# Antibody mutations at the interface with a HicB-like antitoxin

The target is a bacterial HicB-like antitoxin domain-containing protein.

Target sequence: MKSYIFRVKIEPDEDTWHARVPELEDRGAATWGNSQEEALRNIQEVARMVIEEMLRDGEPIPEGVKVYNEPLVSVTV

Starting antibody Fv, numbered sequentially along each chain: VH: EVQLVESGGGLVQPGKSLKLSCEASGFTFSDYGMHWVRQAPGRGLESVAYISSRGSSIKYADAVKGRFTVSRDNAKNLLFLQMNILKSEDTAMYYCARLDPDTGYWGQGTMVTVSS VL: DIQMTQSPSSLPASLGDRVTINCQASQDIGIHLNWYQQKPGKAPKLLIYYASKLADGVPSRFSGSGSGRDSSFTISSLESEDIGSYYCQQSYTKYPTFGPGTKLEIK

Backbone model:
Amino acid sequence: MKSYIFRVKIEPDEDTWHARVPELEDRGAATWGNSQEEALRNIQEVARMVIEEMLRDGEPIPEGVKVYNEPLVSVTV
Amino acid sequence: EVQLVESGGGLVQPGKSLKLSCEASGFTFSDYGMHWVRQAPGRGLESVAYISSRGSSIKYADAVKGRFTVSRDNAKNLLFLQMNILKSEDTAMYYCARLDPDTGYWGQGTMVTVSS
Amino acid sequence: DIQMTQSPSSLPASLGDRVTINCQASQDIGIHLNWYQQKPGKAPKLLIYYASKLADGVPSRFSGSGSGRDSSFTISSLESEDIGSYYCQQSYTKYPTFGPGTKLEIK
Repeated sequence: MKSYIFRVKIEPDEDTWHARVPELEDRGAATWGNSQEEALRNIQEVARMVIEEMLRDGEPIPEGVKVYNEPLVSVTV
Repeated sequence: EVQLVESGGGLVQPGKSLKLSCEASGFTFSDYGMHWVRQAPGRGLESVAYISSRGSSIKYADAVKGRFTVSRDNAKNLLFLQMNILKSEDTAMYYCARLDPDTGYWGQGTMVTVSS
Repeated sequence: DIQMTQSPSSLPASLGDRVTINCQASQDIGIHLNWYQQKPGKAPKLLIYYASKLADGVPSRFSGSGSGRDSSFTISSLESEDIGSYYCQQSYTKYPTFGPGTKLEIK
């Protein structure tokens, strides 16, 4: 099991929210949502699909994406 | 169980006005941006208007800008399209839609016919 | 606005055929491409989102692929119930735009 860690930028866009992963943005890792929570859920799914496509194509994972061979947990305080 | 139900279509003469309504249910209407999409007979789908969840962001197709006004009443779960100065090229099925990045919900449409 | 094009505009095909429809965007939209099916007299129905993910209840004979500016949609073995029009739609922005459509007919 591998974990891929990257930062997400979430910014308001009028009364919607834009979300992106800077390290994967040139591969389409950007989306939007009607709320901050929706945008965060959407960018997680989009980023997963981007990484899966890169792995299928044999493309190297960008240096700014941290890769671990173990499950990880994040906590926001 | 998302349901969108349009009403207010009909036959009108060029230069006249018509107001469409869409009643939403099965989701928290005030949390979502909404769309009007039209389809002329035998033609493709064309986005007409967008209004954000609280109405602070609005966009129109160039063909309707200045003639159509989209609005919403979040307390009543209603979306509206005020169509002024109607032209024969506005003849179409008008759909109320909620178009998110990963899904799309559509009503059955209401037919607007603009004819002399 | 992001302009969408589609080819072919009309597609006669036989039952059992593999059918492919192409879509192009005027800019890079990543994987933010949806596919709709519309049967005569009905509202559009979402088949594919994020370029390749099947919407709930959509048969596995439908598939999509692509990213960036170019995407494609495939029916692996055409069935009579697949007759209708097919539209690509960019979901890259909150202001969606649609391809001009492909009319799929039995020849």

Every structure and every effect on binding described here came from computation rather than experiment.

## The CDR3 loops and CDR-L2

In trial 1, VH L99R/VL S91L came out far behind the starting design in the prediction. VH L99 had only grazed target W32, while VL S91 had hydrogen-bonded to it through the backbone. The variant could not be placed reliably on the target, and neither mutation could be singled out.

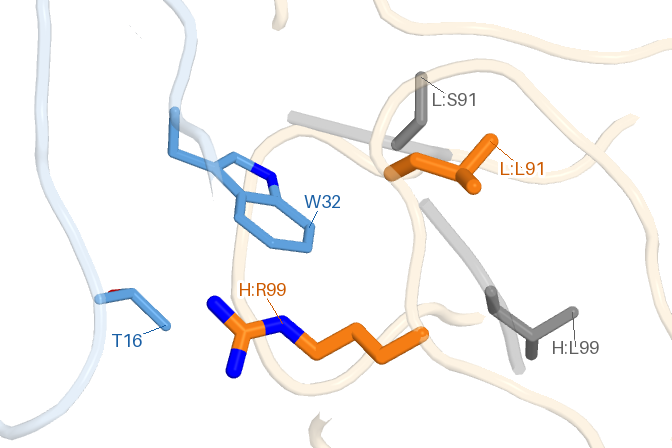
VH L99R/VL S91L near target T16 and W32, with old side chains gray, new ones orange and target residues blue. Only one of the repeated predictions is pictured each time, with dashes for its possible hydrogen bonds; the discussion ignores those that don't recur across predictions.

Trial 2, VL Y50F, left computed binding about unchanged and was not kept. Like tyrosine, phenylalanine lay against the target helix at E45, V46 and M49, and it also reached N42. The hydroxyl appeared dispensable here.

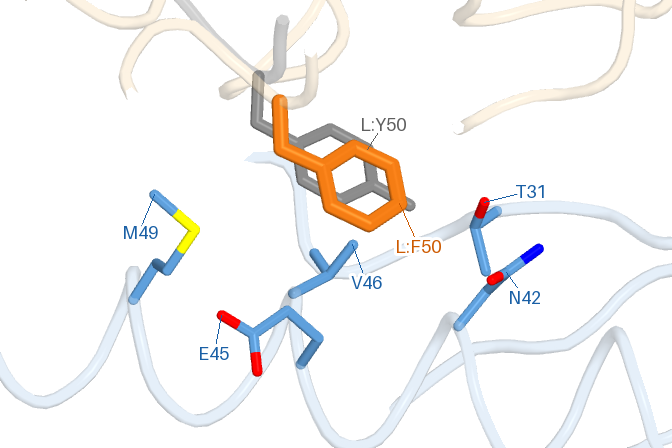
VL Y50F with target T31, N42, E45, V46 and M49.

With VH S53Y/D102E and VL S52P in trial 3, predicted affinity fell sharply. The serines had only brushed target D15 and M49, respectively, and VH D102 had sat near the like-charged target E45. Glutamate preserved that negative charge, but without a dependable pose the cause remained unclear.

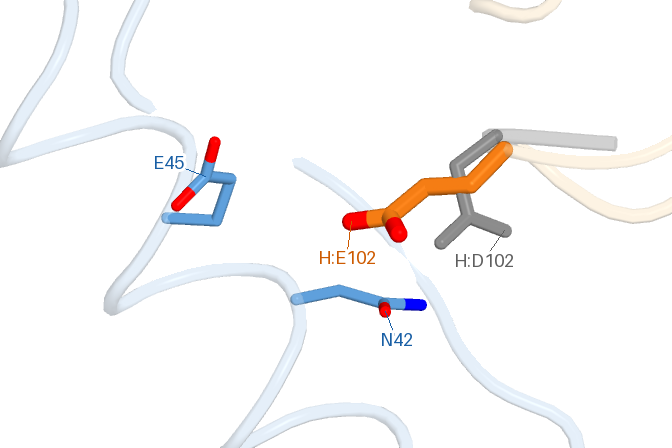
VH D102E with target N42 and E45.

Trial 4 combined VH Y32I/L99F with VL Y50L, came out roughly level in the prediction and was set aside. VH I32 still rested on target N34, and VH F99 only skimmed target W32. VL L50 kept target M49 but lost E45 and V46, while CDR-H2 rearranged its hydrogen bonds to target D15. An aromatic ring at VL 50 therefore seemed optional, at least in this combination.

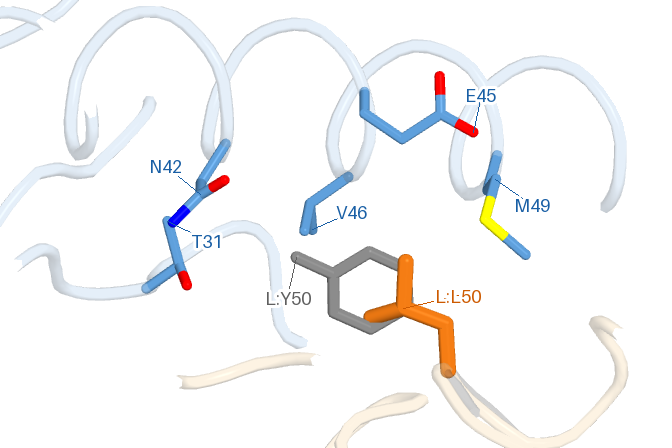
VL Y50L with target T31, N42, E45, V46 and M49.

VL S91Y alone, in trial 5, was predicted to diminish binding greatly, and no credible pose emerged. Serine's backbone hydrogen bond to target W32 may require a close approach that a bulky side chain prevents. Crowding would also fit the leucine in trial 1.

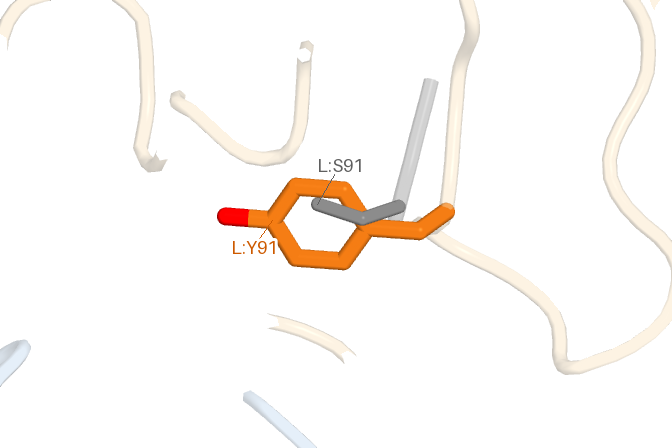
VL S91Y, with no target residue close enough to be drawn.

## CDR-H2 and the VL loops

In trial 6, VH S56K/VL G30Y was predicted to boost binding and became the best design so far. VH S56 had hydrogen-bonded to target D15; lysine made a backbone hydrogen bond to it and lay along E14 and D15, an acidic patch suited to a positive side chain. VL Y30 covered target R27 and G28, where glycine had scarcely reached G28. Either mutation, or both, could have supplied the gain.

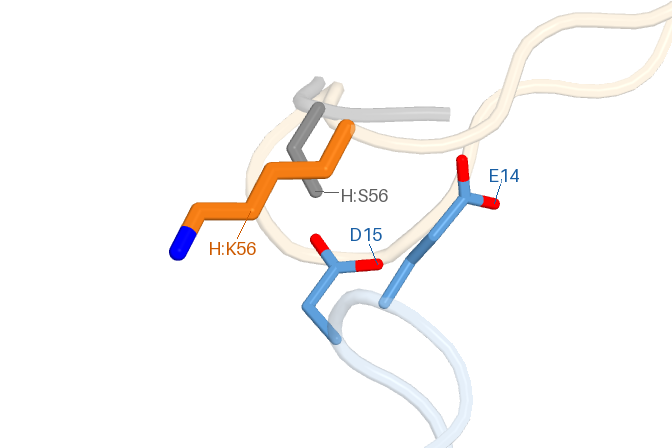
VH S56K with target E14 and D15.

Computed binding went down with VL T93D in trial 7. Threonine had made a backbone hydrogen bond to target W32, whereas aspartate hardly touched it. The new side chain may have shifted the loop enough to break that bond.

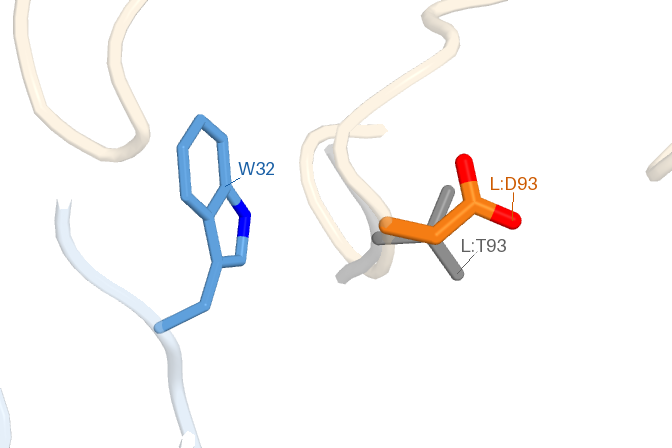
VL T93D with target W32.

Trial 8, VL Y50D, sent predicted affinity steeply down and yielded no reliable pose. Phenylalanine and leucine had been tolerated here, so the likely problem was a negative charge beside target E45 and the nonpolar V46 and M49.

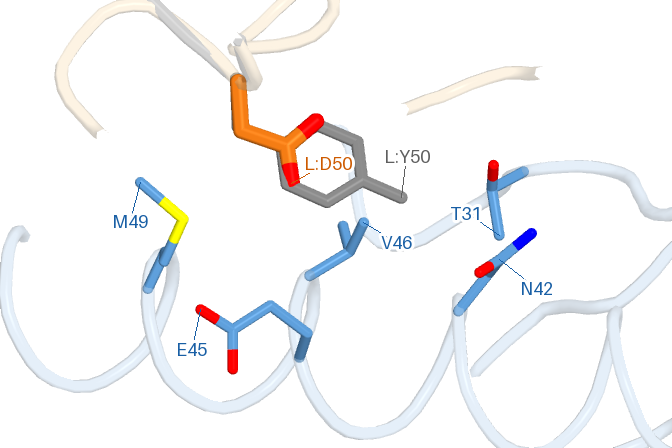
VL Y50D laid onto the earlier design's pose, with target T31, N42, E45, V46 and M49.

VH Y50N/VL Y95S, in trial 9, came out behind the best design so far in the prediction. The tyrosines had lightly touched target T16 and E14, respectively, and neither smaller replacement held a steady contact. Such slight contacts explained little; the rings may also have supported the antibody's loops.

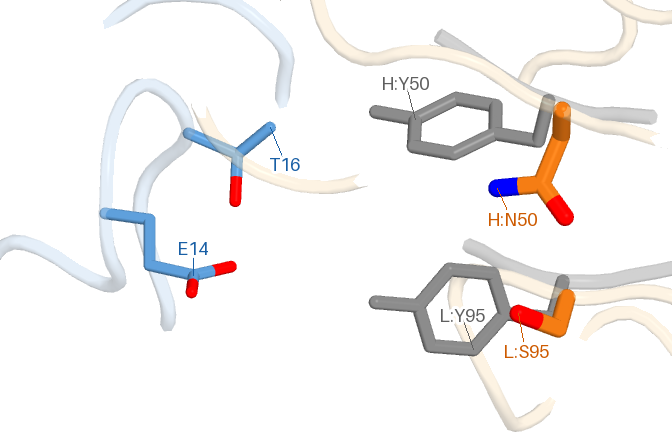
VH Y50N/VL Y95S with target E14 and T16.

For VH S52D/R54M with VL K53V, in trial 10, computed binding dropped a long way. VH D52 replaced serine's hydrogen bond to target D15 with a negative charge close to both E14 and D15, and VH K56 lost its hold on D15. VH M54 and VL V53 preserved their predecessors' contacts with target D15 and M49. Repulsion at VH 52 was thus the likeliest cause, though it was not tested alone.

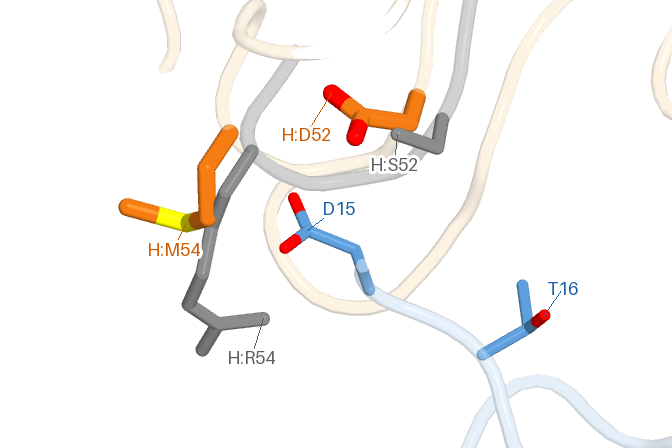
VH S52D/R54M with target D15 and T16.

Trial 11, VL Y50E/S91F, finished far behind in the prediction, without a trustworthy pose. It repeated both an acid next to target E45 and a large residue where serine had bonded to target W32. Trials 5 and 8 suggested that either could have been enough.

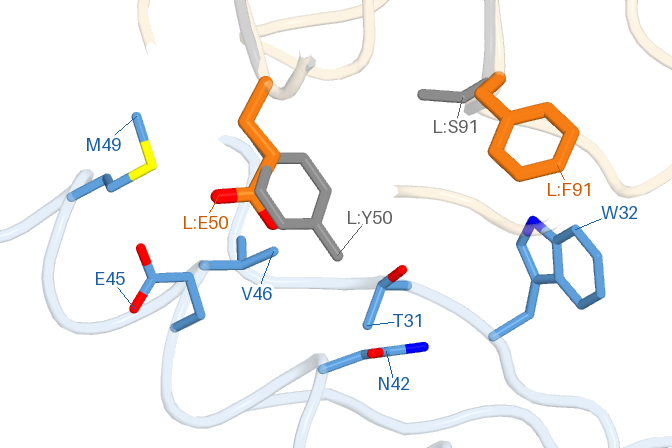
VL Y50E/S91F laid onto the earlier design's pose, with target T31, W32, N42, E45, V46 and M49.

## CDR-L1 and the surrounding loops

Predicted affinity fell in trial 12, with VH K56S and VL Y30K/K94P. VL K94 had formed salt bridges with target D13 and E14 and hydrogen bonds to T16 and the D13 backbone. Proline, lacking both charge and a hydrogen-bond donor, merely rested on target W32. VL K30 lost target R27, while VH S56 regained its hydrogen bond to target D15. The vanished lysine network at VL 94 was a plausible contributor, but its share was unresolved.

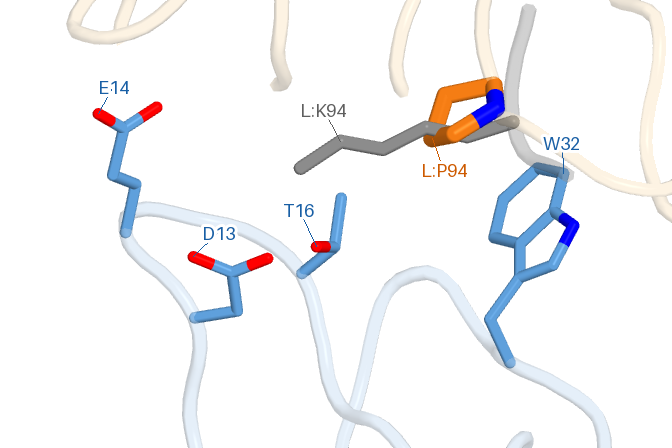
VL K94P with target D13, E14, T16 and W32.

VL Y30Q, in trial 13, was predicted to diminish binding. Glutamine kept the contact with target G28 but not R27, and VL T93 lost its backbone bond to target W32. Tyrosine's broad ring probably covered this target loop better than the flexible glutamine or lysine did.

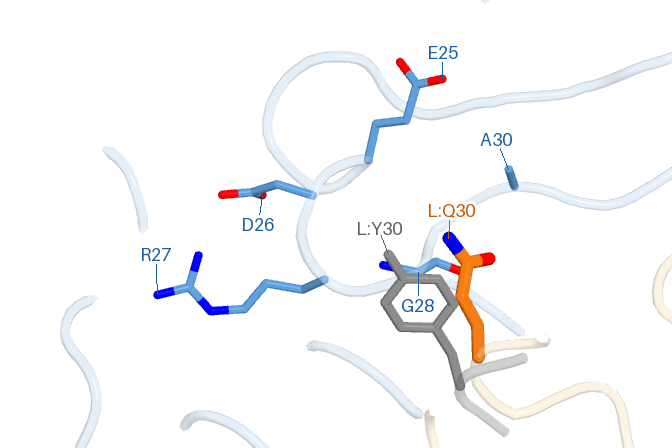
VL Y30Q with target E25, D26, R27, G28 and A30.

Trial 14 introduced VH D31G/S52A/L99R, and computed binding went down markedly. VH 31 remained marginal at target N34. Alanine at VH 52 could not supply serine's hydrogen bond to target D15, and VH K56 also let go of D15. VH R99 did settle against target W32, but VH D100 lost its bond to target N34. One added contact evidently did not offset the other changes.

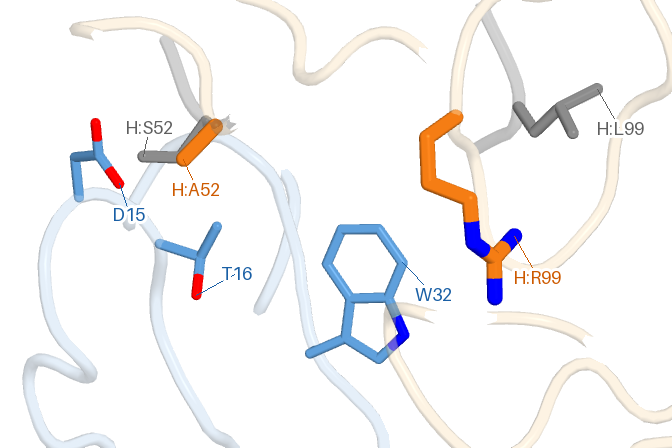
VH S52A/L99R with target D15, T16 and W32.

With VL H32N in trial 15, predicted affinity rose substantially, giving a new best design so far. Histidine had hydrogen-bonded to the backbone of target G28 and A30 and touched T31 and V46; asparagine kept only the A30 bond. Its neighbors gained, however: VL Y30 spread onto target E25 and A30, and VL I31 formed a backbone-to-backbone hydrogen bond with target G28. The smaller residue may have let CDR-L1 seat more closely, outweighing contacts lost by VH Y32 and R54.

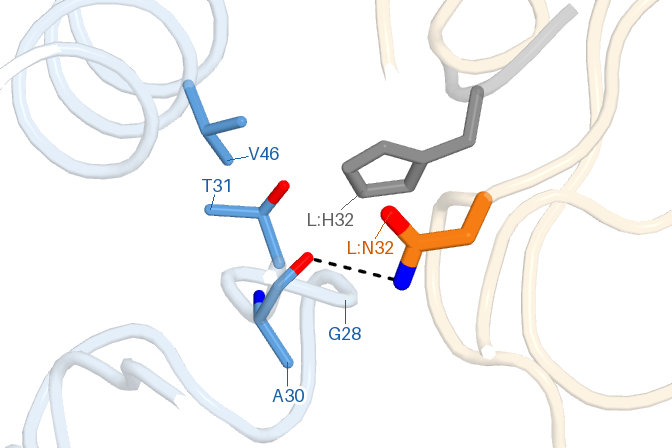
VL H32N with target G28, A30, T31 and V46.

In trial 16, VH G33L/L99R with VL Y30W was predicted to diminish binding severely, and the pose became uncertain. VH G33 had made a backbone hydrogen bond to target N34, and VL Y30 had fitted against target E25, G28 and A30. Larger residues might have crowded either site. VH L99R again accompanied a large predicted loss, but it was never tried alone.

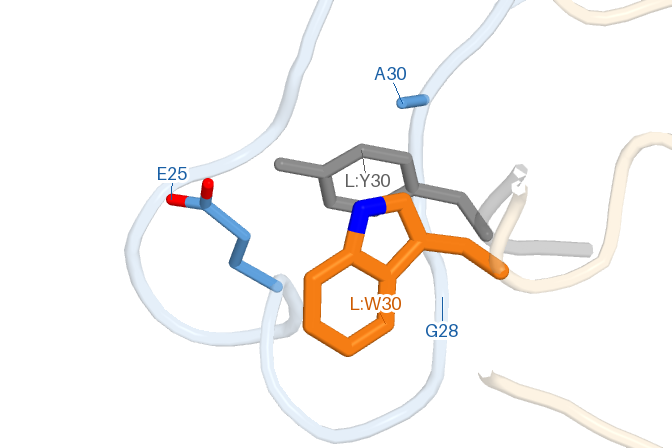
VL Y30W laid onto the earlier design's pose, with target E25, G28 and A30.

VH R54S/D102N with VL T93D, in trial 17, came out ahead in the prediction and was kept. VH S54 hydrogen-bonded to target D15, which arginine by then hardly reached. Neutral VH N102 replaced a like-charge clash with target E45 by hydrogen bonds to N42 and E45. VL T93 had already lost its bond to target W32, so aspartate perhaps cost less than in trial 7. The VH mutations offered the clearer explanation, although neither was isolated.

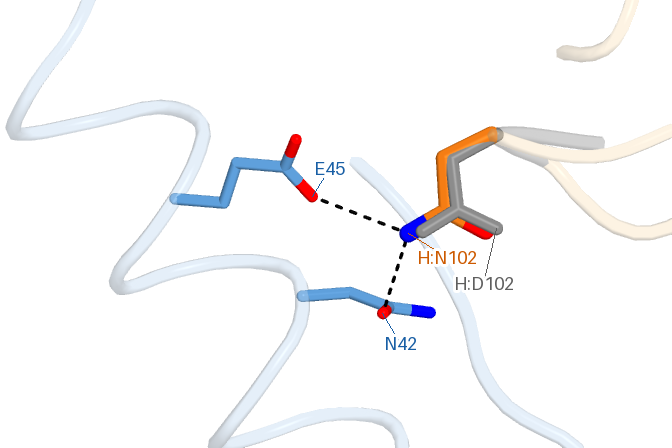
VH D102N with target N42 and E45.

## What the predictions favor at this interface

The best design overall carried VH R54S/S56K/D102N and VL G30Y/H32N/T93D. It had a confidently modelled interface and came out far ahead of the start in predicted binding.

Final sequence: VH: EVQLVESGGGLVQPGKSLKLSCEASGFTFSDYGMHWVRQAPGRGLESVAYISSSGKSIKYADAVKGRFTVSRDNAKNLLFLQMNILKSEDTAMYYCARLDPNTGYWGQGTMVTVSS VL: DIQMTQSPSSLPASLGDRVTINCQASQDIYINLNWYQQKPGKAPKLLIYYASKLADGVPSRFSGSGSGRDSSFTISSLESEDIGSYYCQQSYDKYPTFGPGTKLEIK

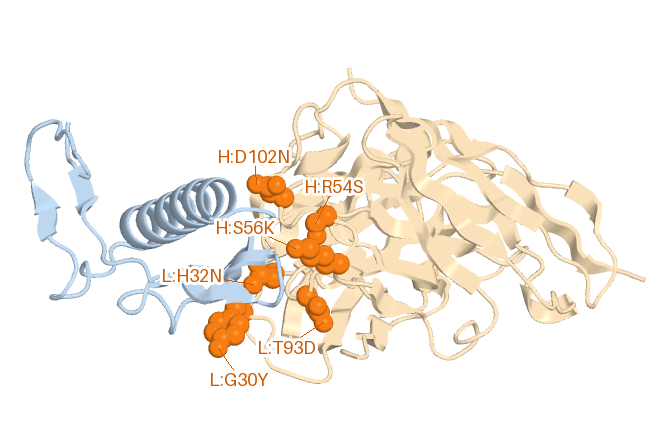
The whole final complex, with the target pale blue, the antibody pale orange and side chains that differ from the start as orange spheres.

Around the acidic target residues D13, E14 and D15, the predictions favor hydrogen-bond donors and positive charge: serines at VH 52, 54 and 57, and lysine at VL 94. Against the target helix, they favor an uncharged, largely nonpolar side chain at VL 50 and, more tentatively, a neutral amide at VH 102. Along the target stretch from E25 to A30, they favor tyrosine at VL 30 with a compact asparagine at VL 32. Target W32 is held by VH P101, VL K94 and a small serine at VL 91, while glycine at VH 33 bonds to target N34.

The clearest things to avoid are bulk at VL 91 and an acid at VL 50. Replacing VH S52, putting arginine at VH 99 and removing VL K94 also look unfavorable, though that evidence comes only from combined mutations.